The target is a putative Fis-like DNA-binding protein from Gammaproteobacteria.

Target sequence: MKAQPASNGASLNQVVREVVRQYLDDMGSTPPDNLHAFILGEIERPLIATVLEHVGGNQSRAARILGITRATLRNRIQRYDLSG

Starting minibinder: SEEEEEAEEEFLRAVKLMLSGILMLLRVKHKAKAKKWEDEELEEEVKKKIKKLSKASSKLAEAVITGKADIEEVEEMYEEVKEKGEEILEMIA

Structure prediction before any mutation:
């Protein structure tokens, strides 16, 4: 029954579209007003935490690896309560 | 190769489960915030369960992003998130 998944047919783009579409359909006329920030925040939190652990808490090295400024990283650490 | 295709399928499956878990958490939080609570004890119980759901969702996301869990572990983590979320949705209903 199930069609063979092709790399292009099962791309990350398609997975994200499918999951979000289903979510919006399930919520109907009452979707939240913070979908973008909520999804990105839940992904960004473990990403930043993991890089910080990798570098032993060195924020300069973490910011370089993440490709963001130290100021931005500091903001995220506070936002996600990652100061330890 | 067949091994590369299987790894790619597992990765996409893991991402799907992670996103589904994140959206379950958002769904629950949104509905709980919109509810007009008449039972203060029930509201506090739901808040505690949402904290546990949030923790379960965070563990799932971390497992997928770090690649530390295999697909079977990711699926088990997702089932936990789904079960906790559905329980809360029933309490809110």

Every structure and binding verdict here comes from prediction, and none has been measured.

Round 1 makes the edit L26Q in the binder's first helix, where Leu26 rests against the target's Tyr23, Pro32, Leu35 and Phe38. How does glutamine fare there?

Result: Predicted binding is reduced, and the starting design remains the template. Gln26 keeps only Phe38. A polar amide is probably a poor match for this hydrophobic patch.

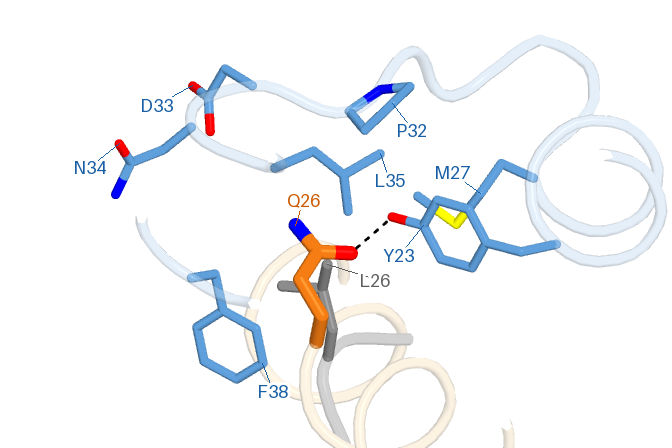
L26Q near target Tyr23, Pro32, Leu35 and Phe38, with the old side chain gray, the new one orange and target residues blue. These views use one predicted model apiece and draw its polar contacts as dashes; the text follows the consensus of the predictions, so the two can differ.

One turn along, binder His30 touches target Met27 and Pro32 and hydrogen-bonds to the backbone of Thr30. What does H30N do in round 2?

Result: The design is superior by the score and becomes the template. Asn30 keeps Met27 and hydrogen-bonds to the target's Tyr23 and the backbone of Asp33. The smaller amide seems better placed to reach polar partners beside the patch.

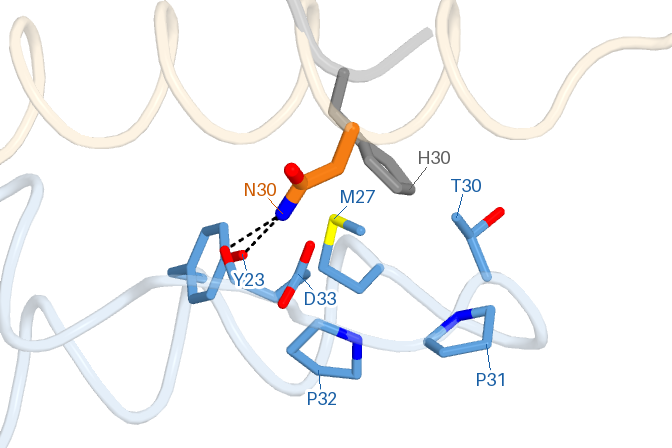
H30N with target Tyr23, Met27, Thr30, Pro32 and Asp33.

In the binder's second helix, Glu62 only grazes target Pro46. What follows when round 3 reverses its charge with E62K?

Result: Predicted binding is unchanged, and the template stays. Lys62 merely brushes Pro46 and the target's Glu53, perhaps too loosely for the opposite charges to help.

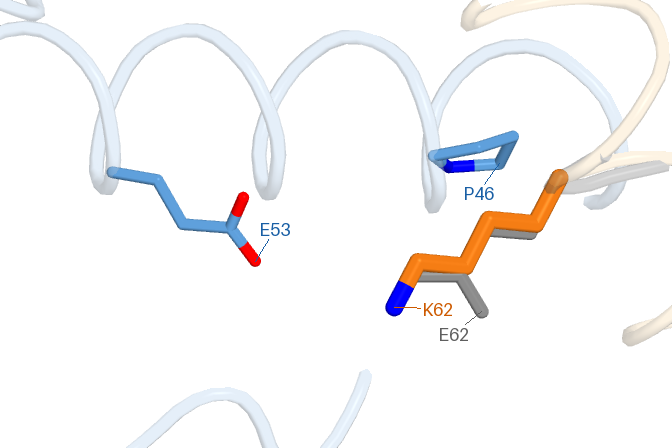
E62K with target Pro46 and Glu53.

Round 4 combines L26S and A61R. Leu26 now lies against target Tyr23, Leu35 and Phe38, while second-helix Ala61 skims target Glu42 and Pro46. How does the pair do?

Result: It is far inferior by the score and is dropped. Ser26 hydrogen-bonds to Tyr23 but loses Leu35. Arg61 meets Pro46 and forms a salt bridge and a backbone hydrogen bond with Glu42. Binder Asn30 loses its bond to target Asp33. The new polar links may not repay the lost hydrophobic bulk, though neither edit can be blamed alone.

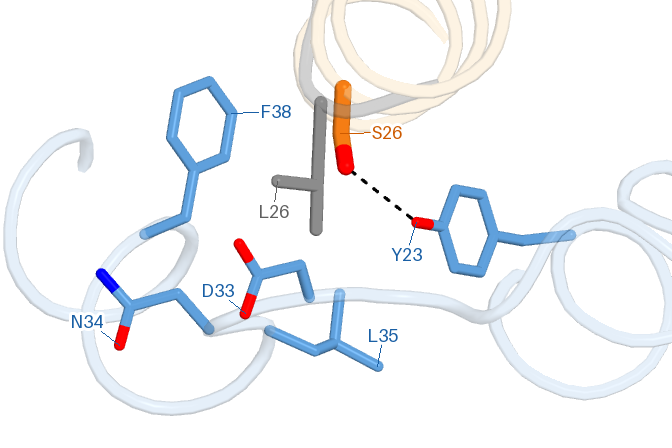
L26S with target Tyr23, Leu35 and Phe38.

Binder Leu23, in the first helix, nestles among target Val19, Val20, Tyr23 and Ile39. Does its isomer behave differently in round 5, with L23I?

Result: Predicted binding is reduced, so leucine stays. Ile23 misses Val20, and binder Leu12 loses target Val15. Isoleucine branches nearer the backbone, which likely fits this site less well despite similar hydrophobicity.

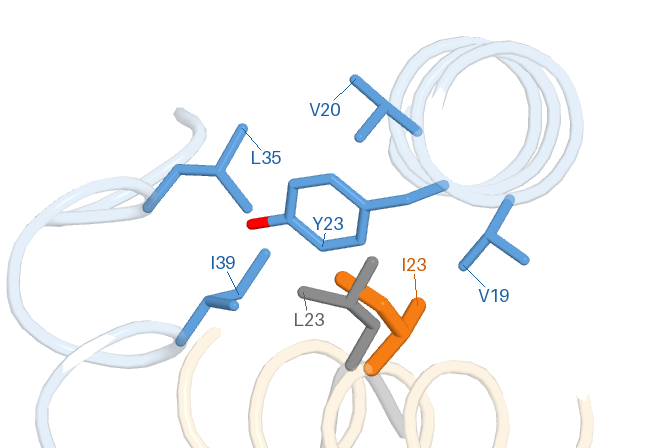
L23I with target Val19, Val20, Tyr23 and Ile39.

Earlier in that helix, Lys16 touches target Val15 and forms a salt bridge with Glu18. What happens with K16E in round 6?

Result: The score is about level, and the edit is not kept. Glu16 retains Val15 without the bridge, suggesting that this charge pair contributes little.

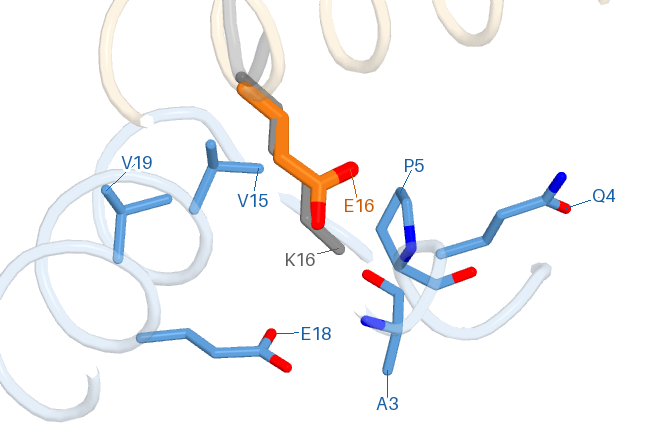
K16E with target Val15, Glu18 and Val19.

Toward the helix's far end, Lys31 lies against target Met27 and Thr30, hydrogen-bonding to the former's backbone and to the latter. Where does K31A leave the design in round 7?

Result: Predicted binding is unchanged, as is the template. Ala31 has only a faint contact with Thr30. The lysine's bonds may be worth little because water can replace them at the rim.

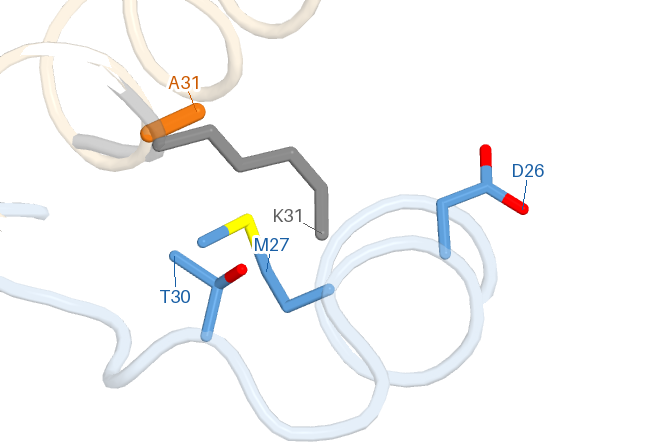
K31A with target Asp26, Met27 and Thr30.

Round 8 pairs R13K with L26Q, now alongside Asn30. First-helix Arg13 has no lasting target contact, and Leu26 meets target Tyr23, Leu35 and Phe38. What is the verdict in this setting?

Result: The pair is inferior by the score and is set aside. Lys13 also stays clear of the target. Gln26 keeps the leucine's partners and hydrogen-bonds to Tyr23 and the backbones of Asp33 and Asn34, while binder Asn30 loses its Asp33 bond. Round 1 makes glutamine the likelier cause: extra hydrogen bonds need not offset burying a polar group.

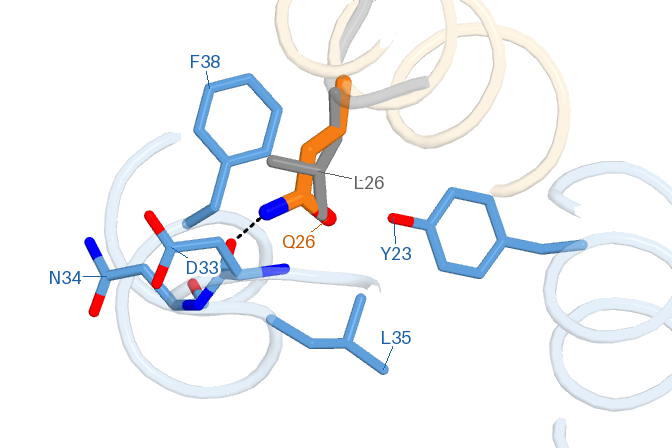
L26Q with target Tyr23, Asp33, Asn34, Leu35 and Phe38.

Ser58, in the binder's second helix, hydrogen-bonds to target Arg45. What comes of S58N in round 9?

Result: Predicted binding holds steady, and serine stays. Asn58 only brushes target Glu42 and Arg45, so the original bond appears dispensable.

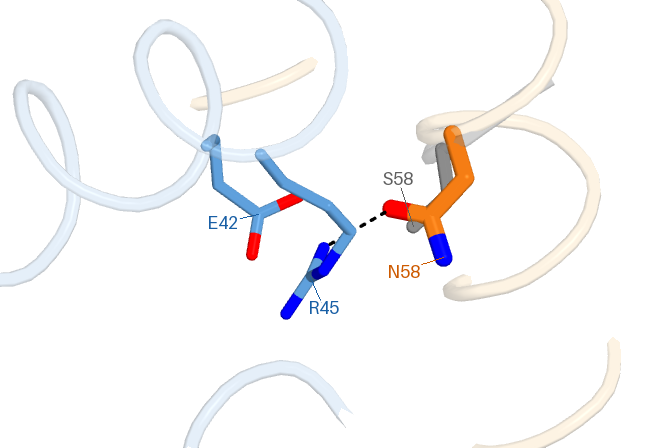
S58N with target Glu42 and Arg45.

Round 10 tries L25I in the first helix, where Leu25 leans on target Phe38. How is isoleucine received here?

Result: The two designs are about equal by the score, and the template stands. Ile25 still meets Phe38, although binder Lys29 no longer does. This position is less enclosed than binder position 23, which may make shape less critical.

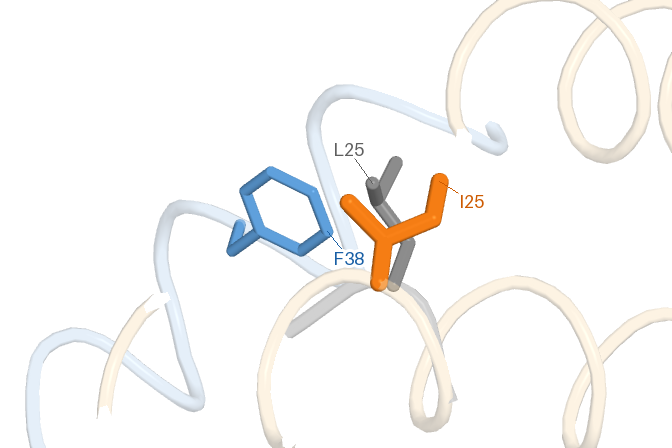
L25I with target Phe38.

Second-helix Lys55 makes no persistent contact with the target. What does the charge reversal K55E bring in round 11?

Result: Predicted binding is unchanged, and the edit is left behind. Glu55 finds no partner either, and is presumably too distant to matter.

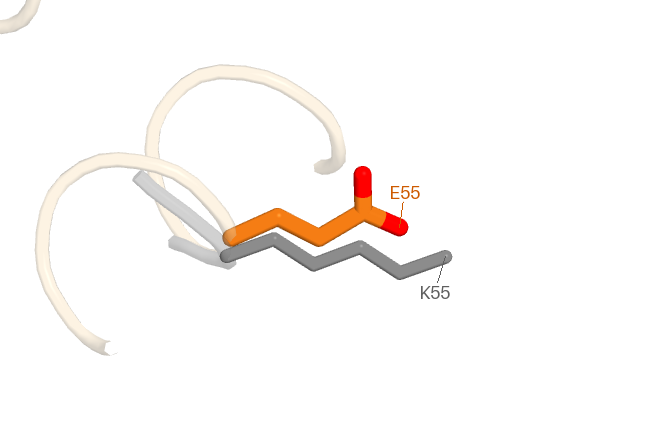
K55E, with no target residue near enough to be drawn.

Round 12 returns to binder Ala61, in light contact with target Glu42 and Pro46. How does A61Q fare on its own?

Result: Predicted binding is reduced, and alanine is retained. Gln61 hydrogen-bonds to Glu42, while binder Lys31 loses some contact with target Met27. The contacts do not clearly explain the decline. A long side chain may crowd this spot, which would also fit Arg61 in round 4.

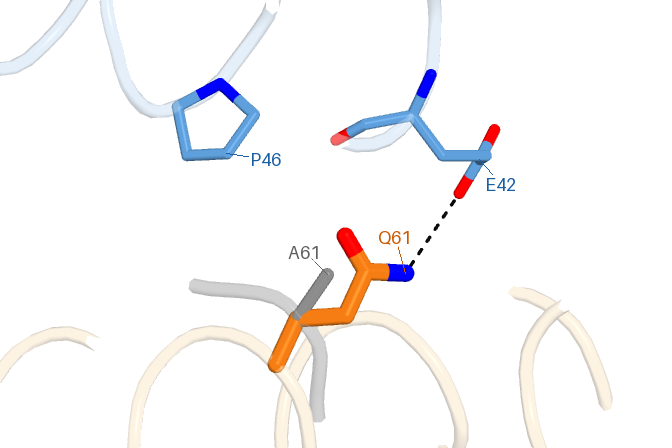
A61Q with target Glu42 and Pro46.

Binder Lys16 still touches target Val15 and bridges to Glu18. What about a hydrophobic replacement, K16L, in round 13?

Result: The score shows no real difference, so lysine remains. Leu16 keeps Val15 and gives up the bridge. Since lysine, glutamate and leucine perform alike, touching Val15 may be all this position needs to do.

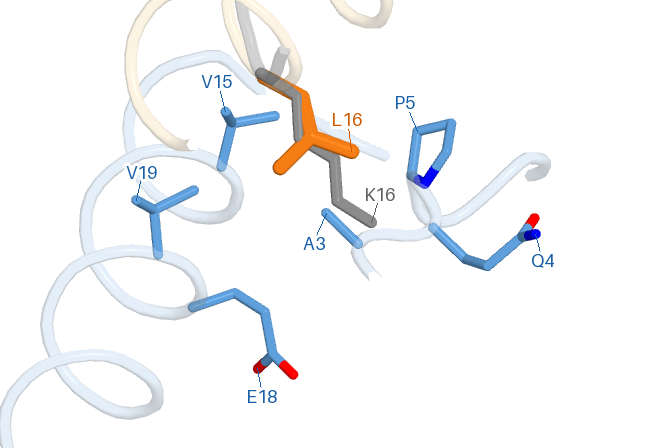
K16L with target Val15, Glu18 and Val19.

Round 14 makes E44K and E62Y in the binder's second helix. Glu44 has no stable target contact, and Glu62 grazes target Pro46. What do they do together?

Result: Predicted binding is improved, and both edits enter the template. Lys44 stays away from the target, while Tyr62 settles against Pro46. Aromatic rings pair well with proline, making tyrosine the plausible contributor, but the edits are not tested separately.

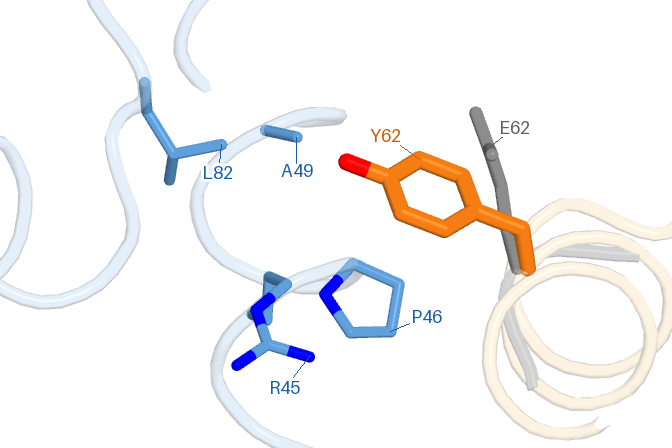
E62Y with target Arg45, Pro46 and Ala49.

A turn further on, binder Thr66 just reaches target Thr50. What is the effect of removing a methyl group with T66S in round 15?

Result: This design is superior by the score and takes over as the template. Ser66 touches Thr50 just as lightly, but Lys68, in a binder loop, gains a salt bridge with target Glu53. The smaller residue may let the end of the helix shift, since its own contact does not explain the gain.

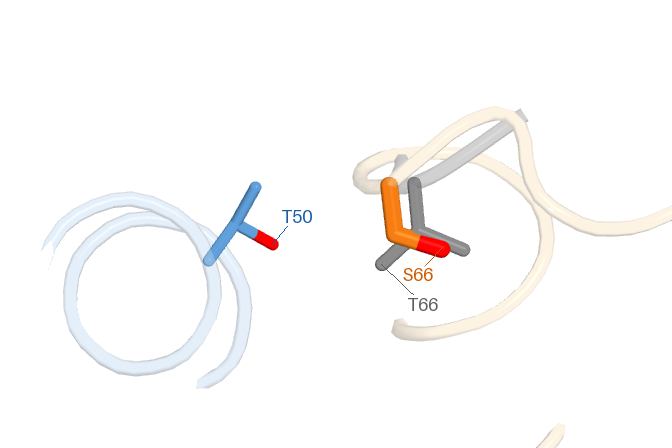
T66S with target Thr50.

Round 16 combines L26P and Y62E. Leu26 sits against target Tyr23, Leu35 and Phe38, while Tyr62 covers target Pro46 and now hydrogen-bonds to Glu53. How does this pair compare?

Result: Predicted binding is sharply reduced, and neither edit is kept. Pro26 loses Leu35, and Glu62 keeps Pro46 but not the Glu53 bond. Binder Leu19 and Ile22 both lose target Ile39. Proline lacks the backbone NH that a helix needs and probably distorts it, though losing tyrosine may contribute too.

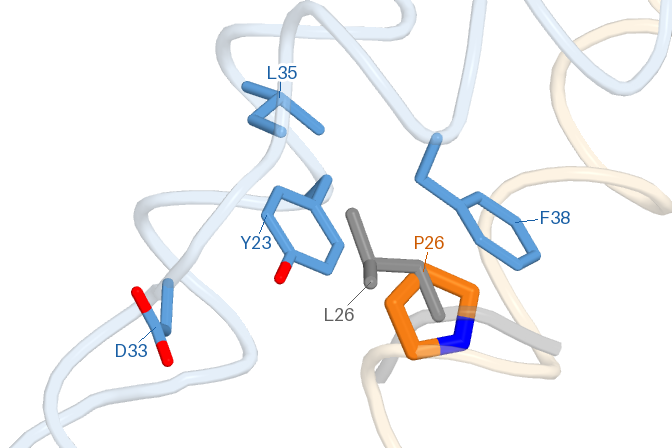
L26P with target Tyr23, Leu35 and Phe38.

First-helix Arg27 stretches along target Tyr23, Asp26 and Met27 and forms a salt bridge with Asp26. What happens with R27G in round 17?

Result: The design is inferior by the score, and arginine stays. Gly27 hardly reaches Tyr23 and Met27, the bridge disappears, and binder Leu19 loses target Ile39. Both the missing side chain and glycine's tendency to loosen helices could be responsible.

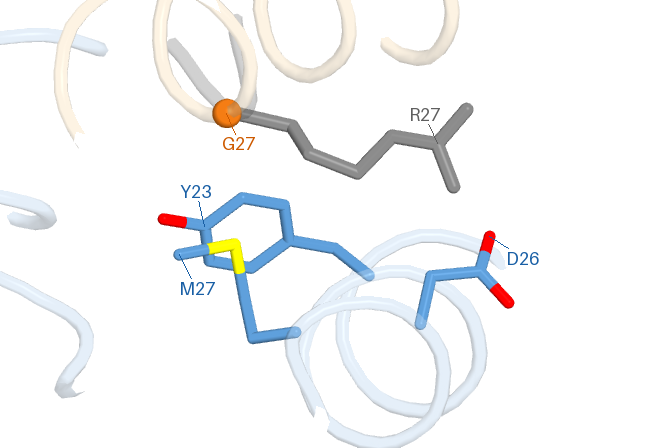
R27G with target Tyr23, Asp26 and Met27.

The best design is the template from round 15, carrying H30N, E44K, E62Y and T66S. It is far superior to the start by the score, and its interface is predicted with confidence.

Final sequence: SEEEEEAEEEFLRAVKLMLSGILMLLRVKNKAKAKKWEDEELEKEVKKKIKKLSKASSKLAYAVISGKADIEEVEEMYEEVKEKGEEILEMIA

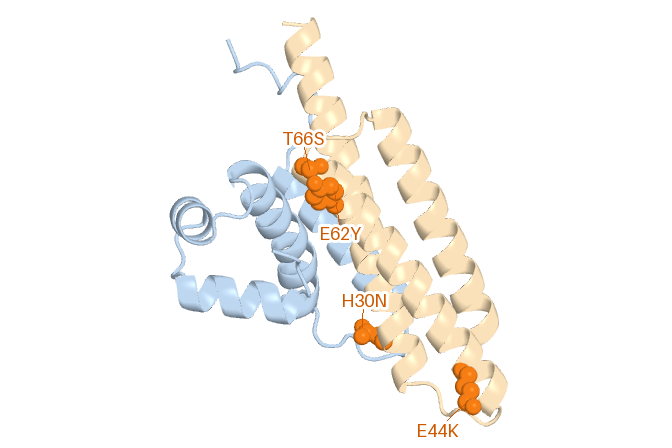
The final complex, with the target pale blue, the binder pale orange and side chains that differ from the start as orange spheres.

What, then, does this target want? The predictions favor a binder helix that lays hydrophobic side chains along the target's Leu12, Val15, Val16, Val19, Val20, Tyr23, Leu35, Phe38 and Ile39. Leucine is preferred at binder positions 23 and 26, and either leucine or isoleucine serves at 25. Binder Leu12, Val15, Leu19 and Ile22 complete this face, though they are never varied.

Beside it, the predictions favor Arg27 reaching target Asp26, and Asn30 bonding to target Tyr23 and Asp33. On the second helix, they favor alanine at 61, serine at 66 and, with less certainty, tyrosine at 62 over target Pro46. Binder positions 16, 31, 55 and 58 tolerate the edits tried.

The choices to avoid, on these predictions, are polar residues at binder position 26, isoleucine at 23, long side chains at 61, and proline or glycine within the contacting helix. An added hydrogen bond or salt bridge is no guarantee of better predicted binding, especially when hydrophobic fit is the price.